Student: The target is a type VII secretion protein from Streptococcus, or possibly one domain of it. Where does our antibody Fv sit?

Target sequence: MKIITVGIKWREQIYDLKLPTQVSFKRVKELICESFSMMNQELPSHFDLQVTNKSIVFYDDDQIADFPLGNGDQLEIVGRKK

Starting Fv: VH: QVQLVQSGAEVKKPGSSVKVSCKASGGVLDIAPISWVRQAPGQGLEWMGWINLILDKINYAQKFQGRVIITADESSNTAYMELNSLKSEDTAVYYCAKPVLYKDPESGKWIVLTMGIWGQGTMVTVSS VL: DIVLTQTPLSLPVSLGDQASISCRSSQSLLHSNGNNYLHWYLQKPGQSPKLLIYKASNRFSGVPDRFSGSGSGTDFTLKISRVEAEDLGVYFCSQNVDADYTTFGAGTKLELK

Predicted starting complex, target first:
Amino acid sequence: MKIITVGIKWREQIYDLKLPTQVSFKRVKELICESFSMMNQELPSHFDLQVTNKSIVFYDDDQIADFPLGNGDQLEIVGRKK
Amino acid sequence: QVQLVQSGAEVKKPGSSVKVSCKASGGVLDIAPISWVRQAPGQGLEWMGWINLILDKINYAQKFQGRVIITADESSNTAYMELNSLKSEDTAVYYCAKPVLYKDPESGKWIVLTMGIWGQGTMVTVSS
Amino acid sequence: DIVLTQTPLSLPVSLGDQASISCRSSQSLLHSNGNNYLHWYLQKPGQSPKLLIYKASNRFSGVPDRFSGSGSGTDFTLKISRVEAEDLGVYFCSQNVDADYTTFGAGTKLELK
Repeated sequence: MKIITVGIKWREQIYDLKLPTQVSFKRVKELICESFSMMNQELPSHFDLQVTNKSIVFYDDDQIADFPLGNGDQLEIVGRKK
Repeated sequence: QVQLVQSGAEVKKPGSSVKVSCKASGGVLDIAPISWVRQAPGQGLEWMGWINLILDKINYAQKFQGRVIITADESSNTAYMELNSLKSEDTAVYYCAKPVLYKDPESGKWIVLTMGIWGQGTMVTVSS
Repeated sequence: DIVLTQTPLSLPVSLGDQASISCRSSQSLLHSNGNNYLHWYLQKPGQSPKLLIYKASNRFSGVPDRFSGSGSGTDFTLKISRVEAEDLGVYFCSQNVDADYTTFGAGTKLELK
């Protein structure tokens, strides 16, 4: 399975995460949420991921491997409250 | 529906090692974070550690530091716990466990429970 | 390590009784994020533990409303309003207020008189 290392920004901190690419975007969000919860970092009830260094937009059923997301790319966890 | 299926029971001699496997099935969890817990006969639960390949982190309970090795293989969706220098006190059922995540449809709130789904357990007996 | 002390260790009941189990922690389980990282599990004979209550007071999916959890900080209680046969087994509290490790209480065996 192909793995990429990306930077994920949350609350002014950047975390280096190893993400699988043969999975859906929904699954990636689940893995991030599970991993942050194991660090007692409770993500917002509604969050999204934004790719901040490339013009890539994911829908939940998209496979990560189908997009030009790779090592060293930068994402940000964005809460959607209101 | 995700299931954790563990390797079969083992009988070991003191001083040897055991490696218990834990495979996630059901297609929902690739590279899932995994915790390991053991339970000696008639005793309570004892946490051994966890591995999180997403974070590239492993945490071990101090009691097992230096004797336990927790690993995971992404390609087979399988985690392993190896315990070295076995003693009779290591006779126990060994469990793997993973987080449970769901989204409440009314609130939209994600709920994460670090040890929400458990494997069936692997009995390891250490005797001469 | 954070020590969790459960009382009682054995709780004999009749079916239909109310049951109450205490879990006391040597340190506060209230995290700076506002959550109490105290959880309750039931282990029936020959089975893996099953989650009942997470973060002190929240029932996990499918757990009957006769189960309720309460408490904050160092003192926590699990209550069963009307004990049924499927509720028999050993109840464990656990904590993970520090992400680096987890500890468990010694367990409370709920059994018939």

Tutor: It covers a helical stretch from target R27 to M39, the neighboring strand around K18, and the loop carrying N40 and E42. Numbering runs sequentially along each chain, without an antibody scheme. All structures and binding effects here are predicted from modelled interfaces, not measured. Each mutant is compared with the parent, the best design so far.

Student: What happens with heavy-chain K to Y at position 109? This CDR-H3 lysine rests against target S45.

Tutor: Computed binding goes up, and this becomes the parent. The tyrosine only grazes S45, while heavy-chain V28 gains target M1 and V23, and heavy-chain L29 gains target P20. Local contacts don't explain the gain; a shifted pose may.

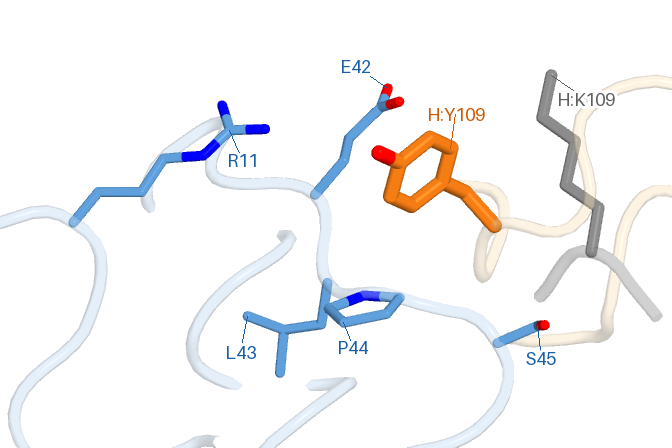
Heavy-chain K to Y at position 109 near target E42 and S45, with the old binder overlaid on the new pose: old side chain gray, new orange, target blue. These views use one predicted model apiece and draw its polar contacts as dashes; the text goes by what most predictions agree on, which may be fewer bonds.

Student: And heavy-chain P to A at position 33, where CDR-H1 meets target M38?

Tutor: That swap is favored by the calculation and carried forward. Alanine keeps the M38 contact, so contacts offer no explanation. Removing proline's ring might let the backbone settle more comfortably.

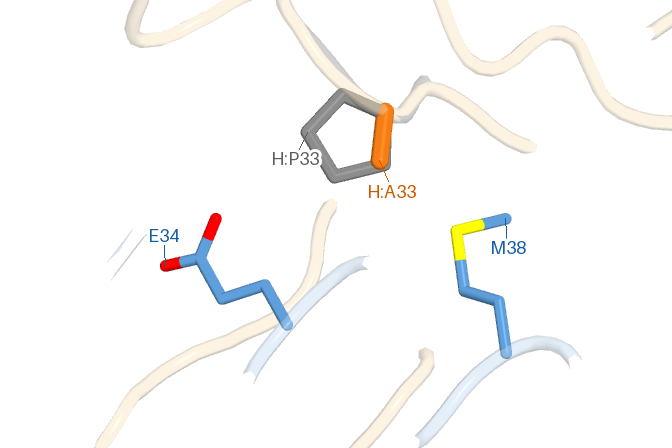
Heavy-chain P to A at position 33, beside target E34 and M38.

Student: Light-chain A99 in CDR-L3 lies against target M39. What about A to G at position 99?

Tutor: Predicted binding hardly moves, so the parent stays. Glycine merely brushes target M38 and N40, and the salt bridge from heavy-chain D56 to target K18 disappears. The methyl group seems dispensable.

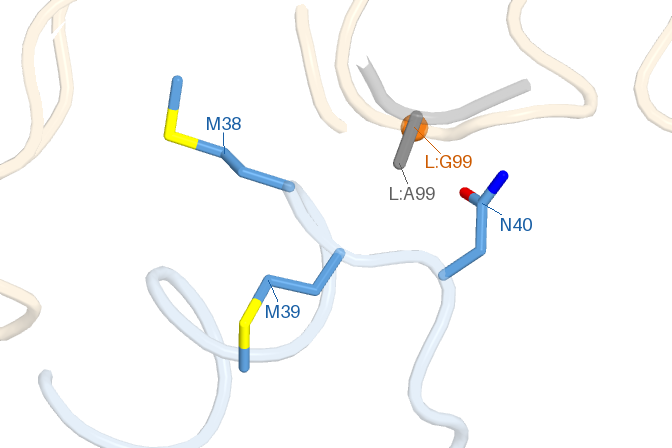
Light-chain A to G at position 99, with target M38, M39 and N40.

Student: Suppose we combine heavy-chain I to M at position 51, heavy-chain L to H at position 101, and light-chain V to L at position 97. The isoleucine skims target M38, the leucine contacts E30 and E34, and the valine's backbone hydrogen-bonds to N40.

Tutor: The mutant ties in silico and isn't kept. Those contacts persist and histidine adds a hydrogen bond to target E34, but heavy-chain D56 loses its bridge. Gains and losses may cancel.

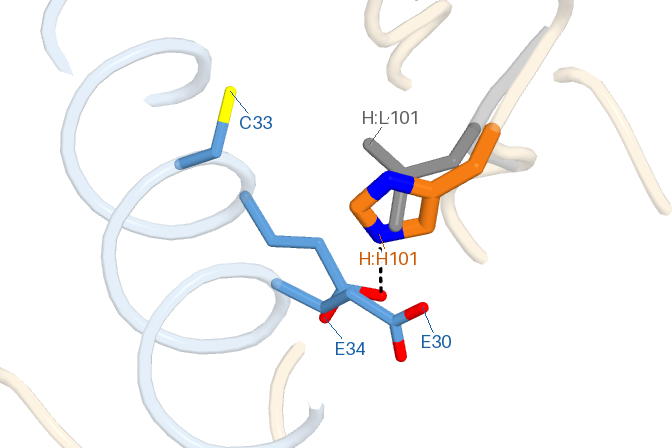
Heavy-chain L to H at position 101, facing target E30, C33 and E34.

Student: How about heavy-chain W to L at position 110, which just reaches target S45?

Tutor: The calculation is indifferent, and tryptophan stays. Leucine makes no steady target contact, suggesting the large ring contributes little.

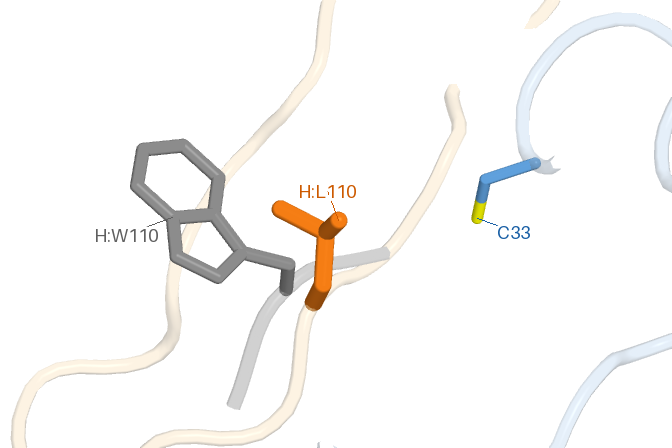
Heavy-chain W to L at position 110, shown with target C33.

Student: Heavy-chain V112 sits against target C33, E34 and S37. What does V to A at position 112 do?

Tutor: Computed binding holds level, leaving the parent unchanged. Alanine retains only C33, so the valine's extra reach apparently matters little.

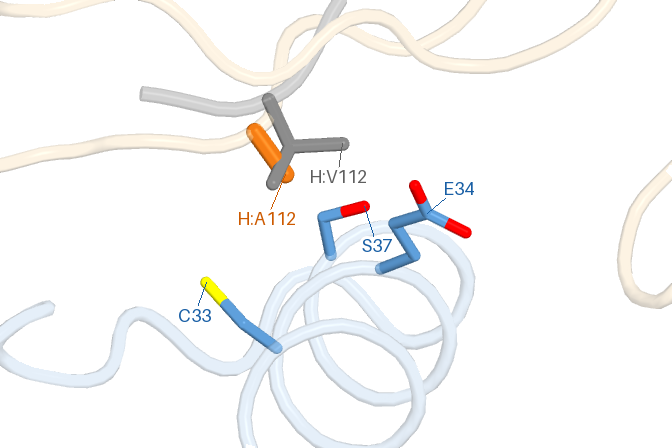
Heavy-chain V to A at position 112, near target C33, E34 and S37.

Student: Consider heavy-chain L to F at position 55, P to V at position 99, and L to E at position 101. Currently L55 contacts target S35 and M39, P99 contacts E34, and L101 contacts E30 and E34.

Tutor: Together they underperform in silico and are dropped. Phenylalanine additionally reaches target Y15, L17 and F36, and valine keeps E34. But glutamate lies against the acidic E34, heavy-chain K103 approaches target K29, and heavy-chain V112 loses E34 and S37. Like-charge repulsion is plausible, though no swap can be blamed individually.

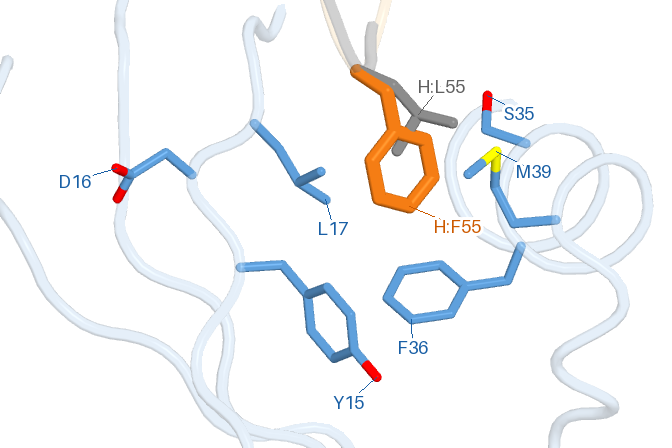
Heavy-chain L to F at position 55, among target Y15, L17, S35, F36 and M39.

Student: What about heavy-chain A to P at position 33, heavy-chain P to G at position 99, and light-chain A to I at position 99? The old residues touch target M38, E34 and M39, respectively.

Tutor: This mutant is strongly disfavored by the calculation and discarded. No reliable pose emerges, so there are no contacts to interpret. Undoing the earlier gain, loosening CDR-H3 and crowding target M39 could each contribute.

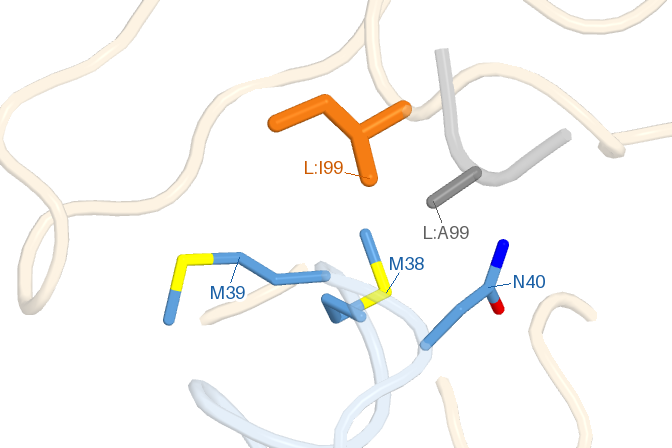
Light-chain A to I at position 99, with target M38, M39 and N40.

Student: Take heavy-chain D to Y at position 30, heavy-chain I to F at position 51, and light-chain Y to S at position 37. The aspartate salt-bridges target R27, the isoleucine skims M38, and the tyrosine touches N40 and hydrogen-bonds to E42.

Tutor: Predicted binding is about the same, so the parent stands. Heavy-chain Y30 trades the bridge for target M1, I3, P20 and L31 and a backbone bond to R27, while heavy-chain V28 loses its contacts. Phenylalanine still only skims M38. Serine loses hold of the target, but light-chain N35 picks up E42. It looks like an even exchange.

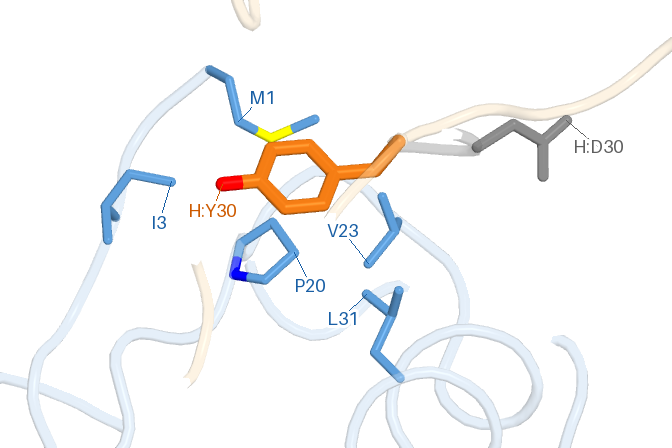
Heavy-chain D to Y at position 30 near target M1, I3, P20 and L31, with the old binder overlaid on the new pose.

Student: In the parent, heavy-chain Y109 now leans on target S45. What of Y to R at position 109?

Tutor: It performs comparably in silico and isn't adopted. Arginine also contacts S45, while heavy-chain D56 loses its bridge. An aromatic ring seems unnecessary here.

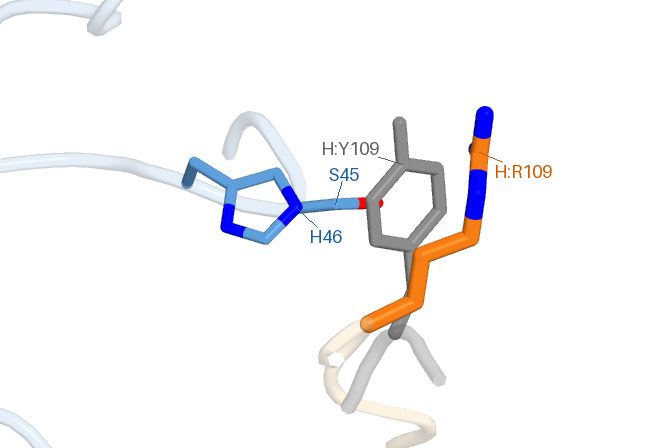
Heavy-chain Y to R at position 109, beside target S45 and H46.

Student: And light-chain A to L at position 99, against target M39?

Tutor: That is predicted to impair binding, so alanine remains. Leucine touches M39 without gaining another partner. Since glycine is tolerated and isoleucine appears in a strongly disfavored mutant, space is probably tight.

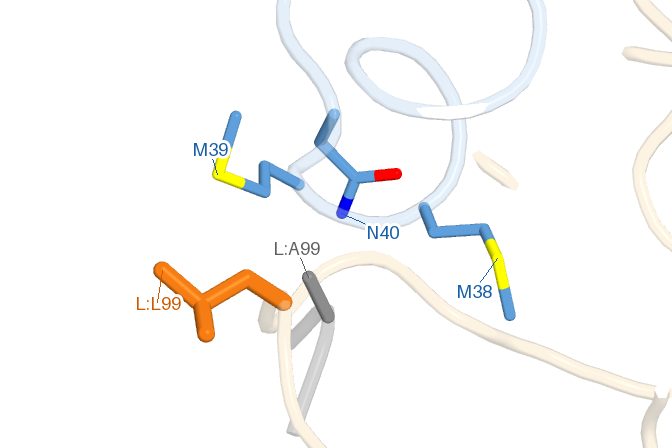
Light-chain A to L at position 99, next to target M38, M39 and N40.

Student: What follows from heavy-chain L to K at position 55, the CDR-H2 residue against target S35 and M39?

Tutor: Computed binding goes down sharply, and the swap is rejected. The model finds no dependable pose. Presumably a charged amine is costly in this largely nonpolar patch.

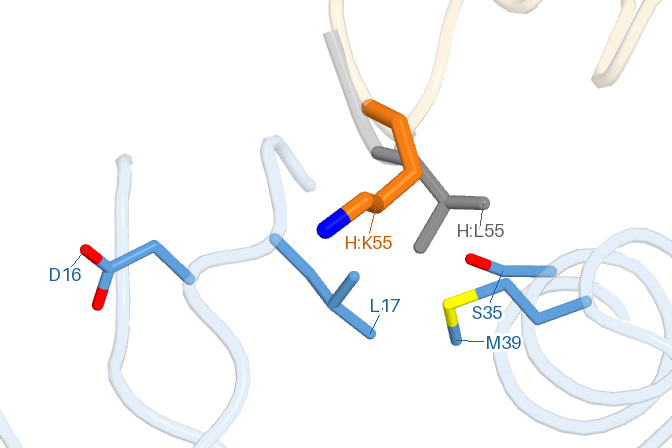
Heavy-chain L to K at position 55, with target D16, L17, S35 and M39.

Student: How does heavy-chain L to K at position 101 fare, where leucine contacts target E30 and E34?

Tutor: The calculation shows no real preference, so leucine stays. Lysine only grazes E30 and forms no salt bridge, while heavy-chain T114 gains target M38. Nearby opposite charges evidently don't guarantee pairing.

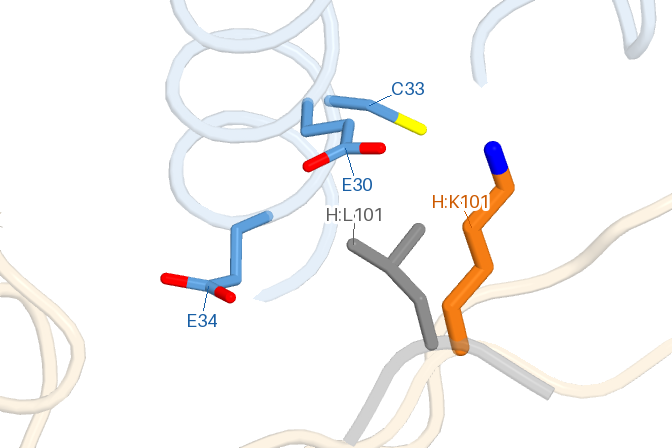
Heavy-chain L to K at position 101, near target E30, C33 and E34.

Student: Heavy-chain N52 hydrogen-bonds to target S35 and touches M38. What about N to V at position 52?

Tutor: It underperforms in silico and is set aside. Valine touches both residues but cannot make that hydrogen bond, the likely cost. Heavy-chain L29 and D56 also lose contacts with target R27 and K18, and new ones from heavy-chain L55 and K57 apparently don't compensate.

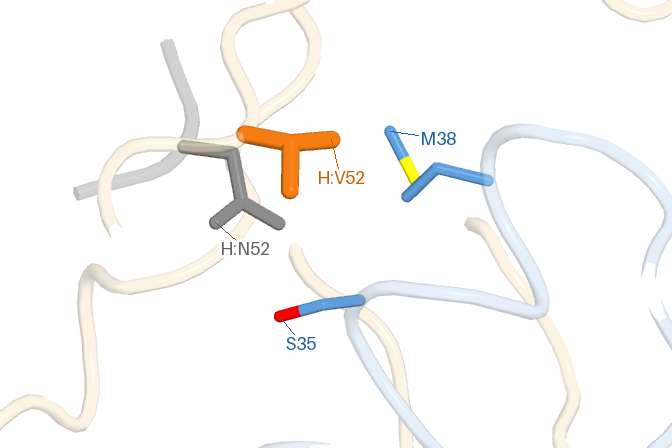
Heavy-chain N to V at position 52, beside target S35 and M38.

Student: What about heavy-chain Y to K at position 109, W to L at position 110, and L to P at position 113? The tyrosine contacts target S45, the tryptophan grazes it, and the leucine has no steady partner.

Tutor: The combination is predicted to improve binding and becomes the parent. Leucine now rests against S45, lysine brushes it, and proline stays off the target. Heavy-chain P99 and T114 gain target M38, and T114 also gains S37, while heavy-chain N52 loses M38. Proline may reshape CDR-H3, but no mutant isolates it.

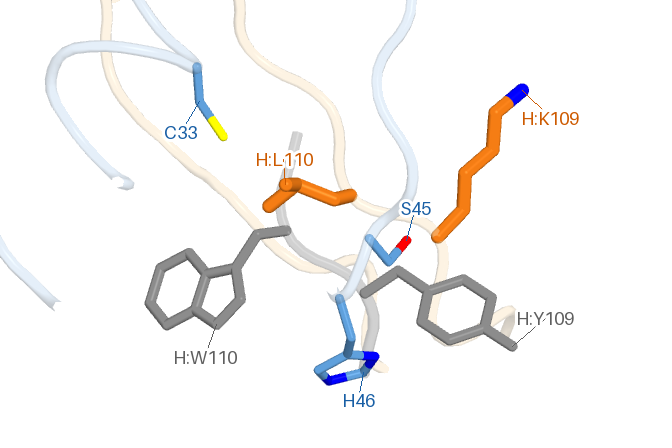
Heavy-chain W to L at position 110 and Y to K at position 109, with target C33, S45 and H46.

Student: Which design comes out best overall?

Tutor: That one, which far outperforms the start in silico and has a confidently predicted interface. It carries heavy-chain A33, L110 and P113, with position 109 back to its original lysine.

Final Fv: VH: QVQLVQSGAEVKKPGSSVKVSCKASGGVLDIAAISWVRQAPGQGLEWMGWINLILDKINYAQKFQGRVIITADESSNTAYMELNSLKSEDTAVYYCAKPVLYKDPESGKLIVPTMGIWGQGTMVTVSS VL: DIVLTQTPLSLPVSLGDQASISCRSSQSLLHSNGNNYLHWYLQKPGQSPKLLIYKASNRFSGVPDRFSGSGSGTDFTLKISRVEAEDLGVYFCSQNVDADYTTFGAGTKLELK

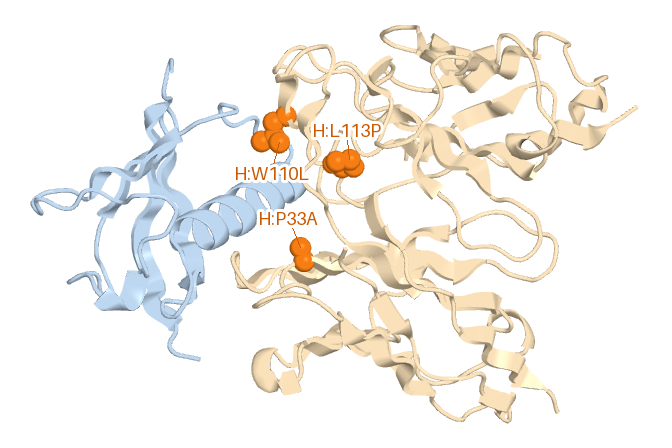
The final complex, target pale blue and binder pale orange, with side chains differing from the start as orange spheres.

Student: So what does this target want from a binder?

Tutor: The predictions favor nonpolar cover over its helix: heavy-chain A33, W50 and P99 around target M38, and heavy-chain I54 and L55 around target L31, S35 and M39. They favor a hydrogen-bonding side chain at heavy-chain 52 for target S35, and a small one at light-chain 99.

Around that core, the model pairs heavy-chain D30, D56 and K98 with target R27, K18 and E34, and heavy-chain I54 bonds backbone to backbone with K18. Light-chain N35, Y37 and K55 hold target E42, while the light-chain backbone at 96 and 97 holds N40. Most of these are not tested individually.

Heavy-chain 101, 109, 110 and 112 tolerate some variation. The predictions argue against lysine at heavy-chain 55, valine at heavy-chain 52, proline at heavy-chain 33, bulk at light-chain 99 and, more tentatively, an acidic side chain facing target E30 and E34.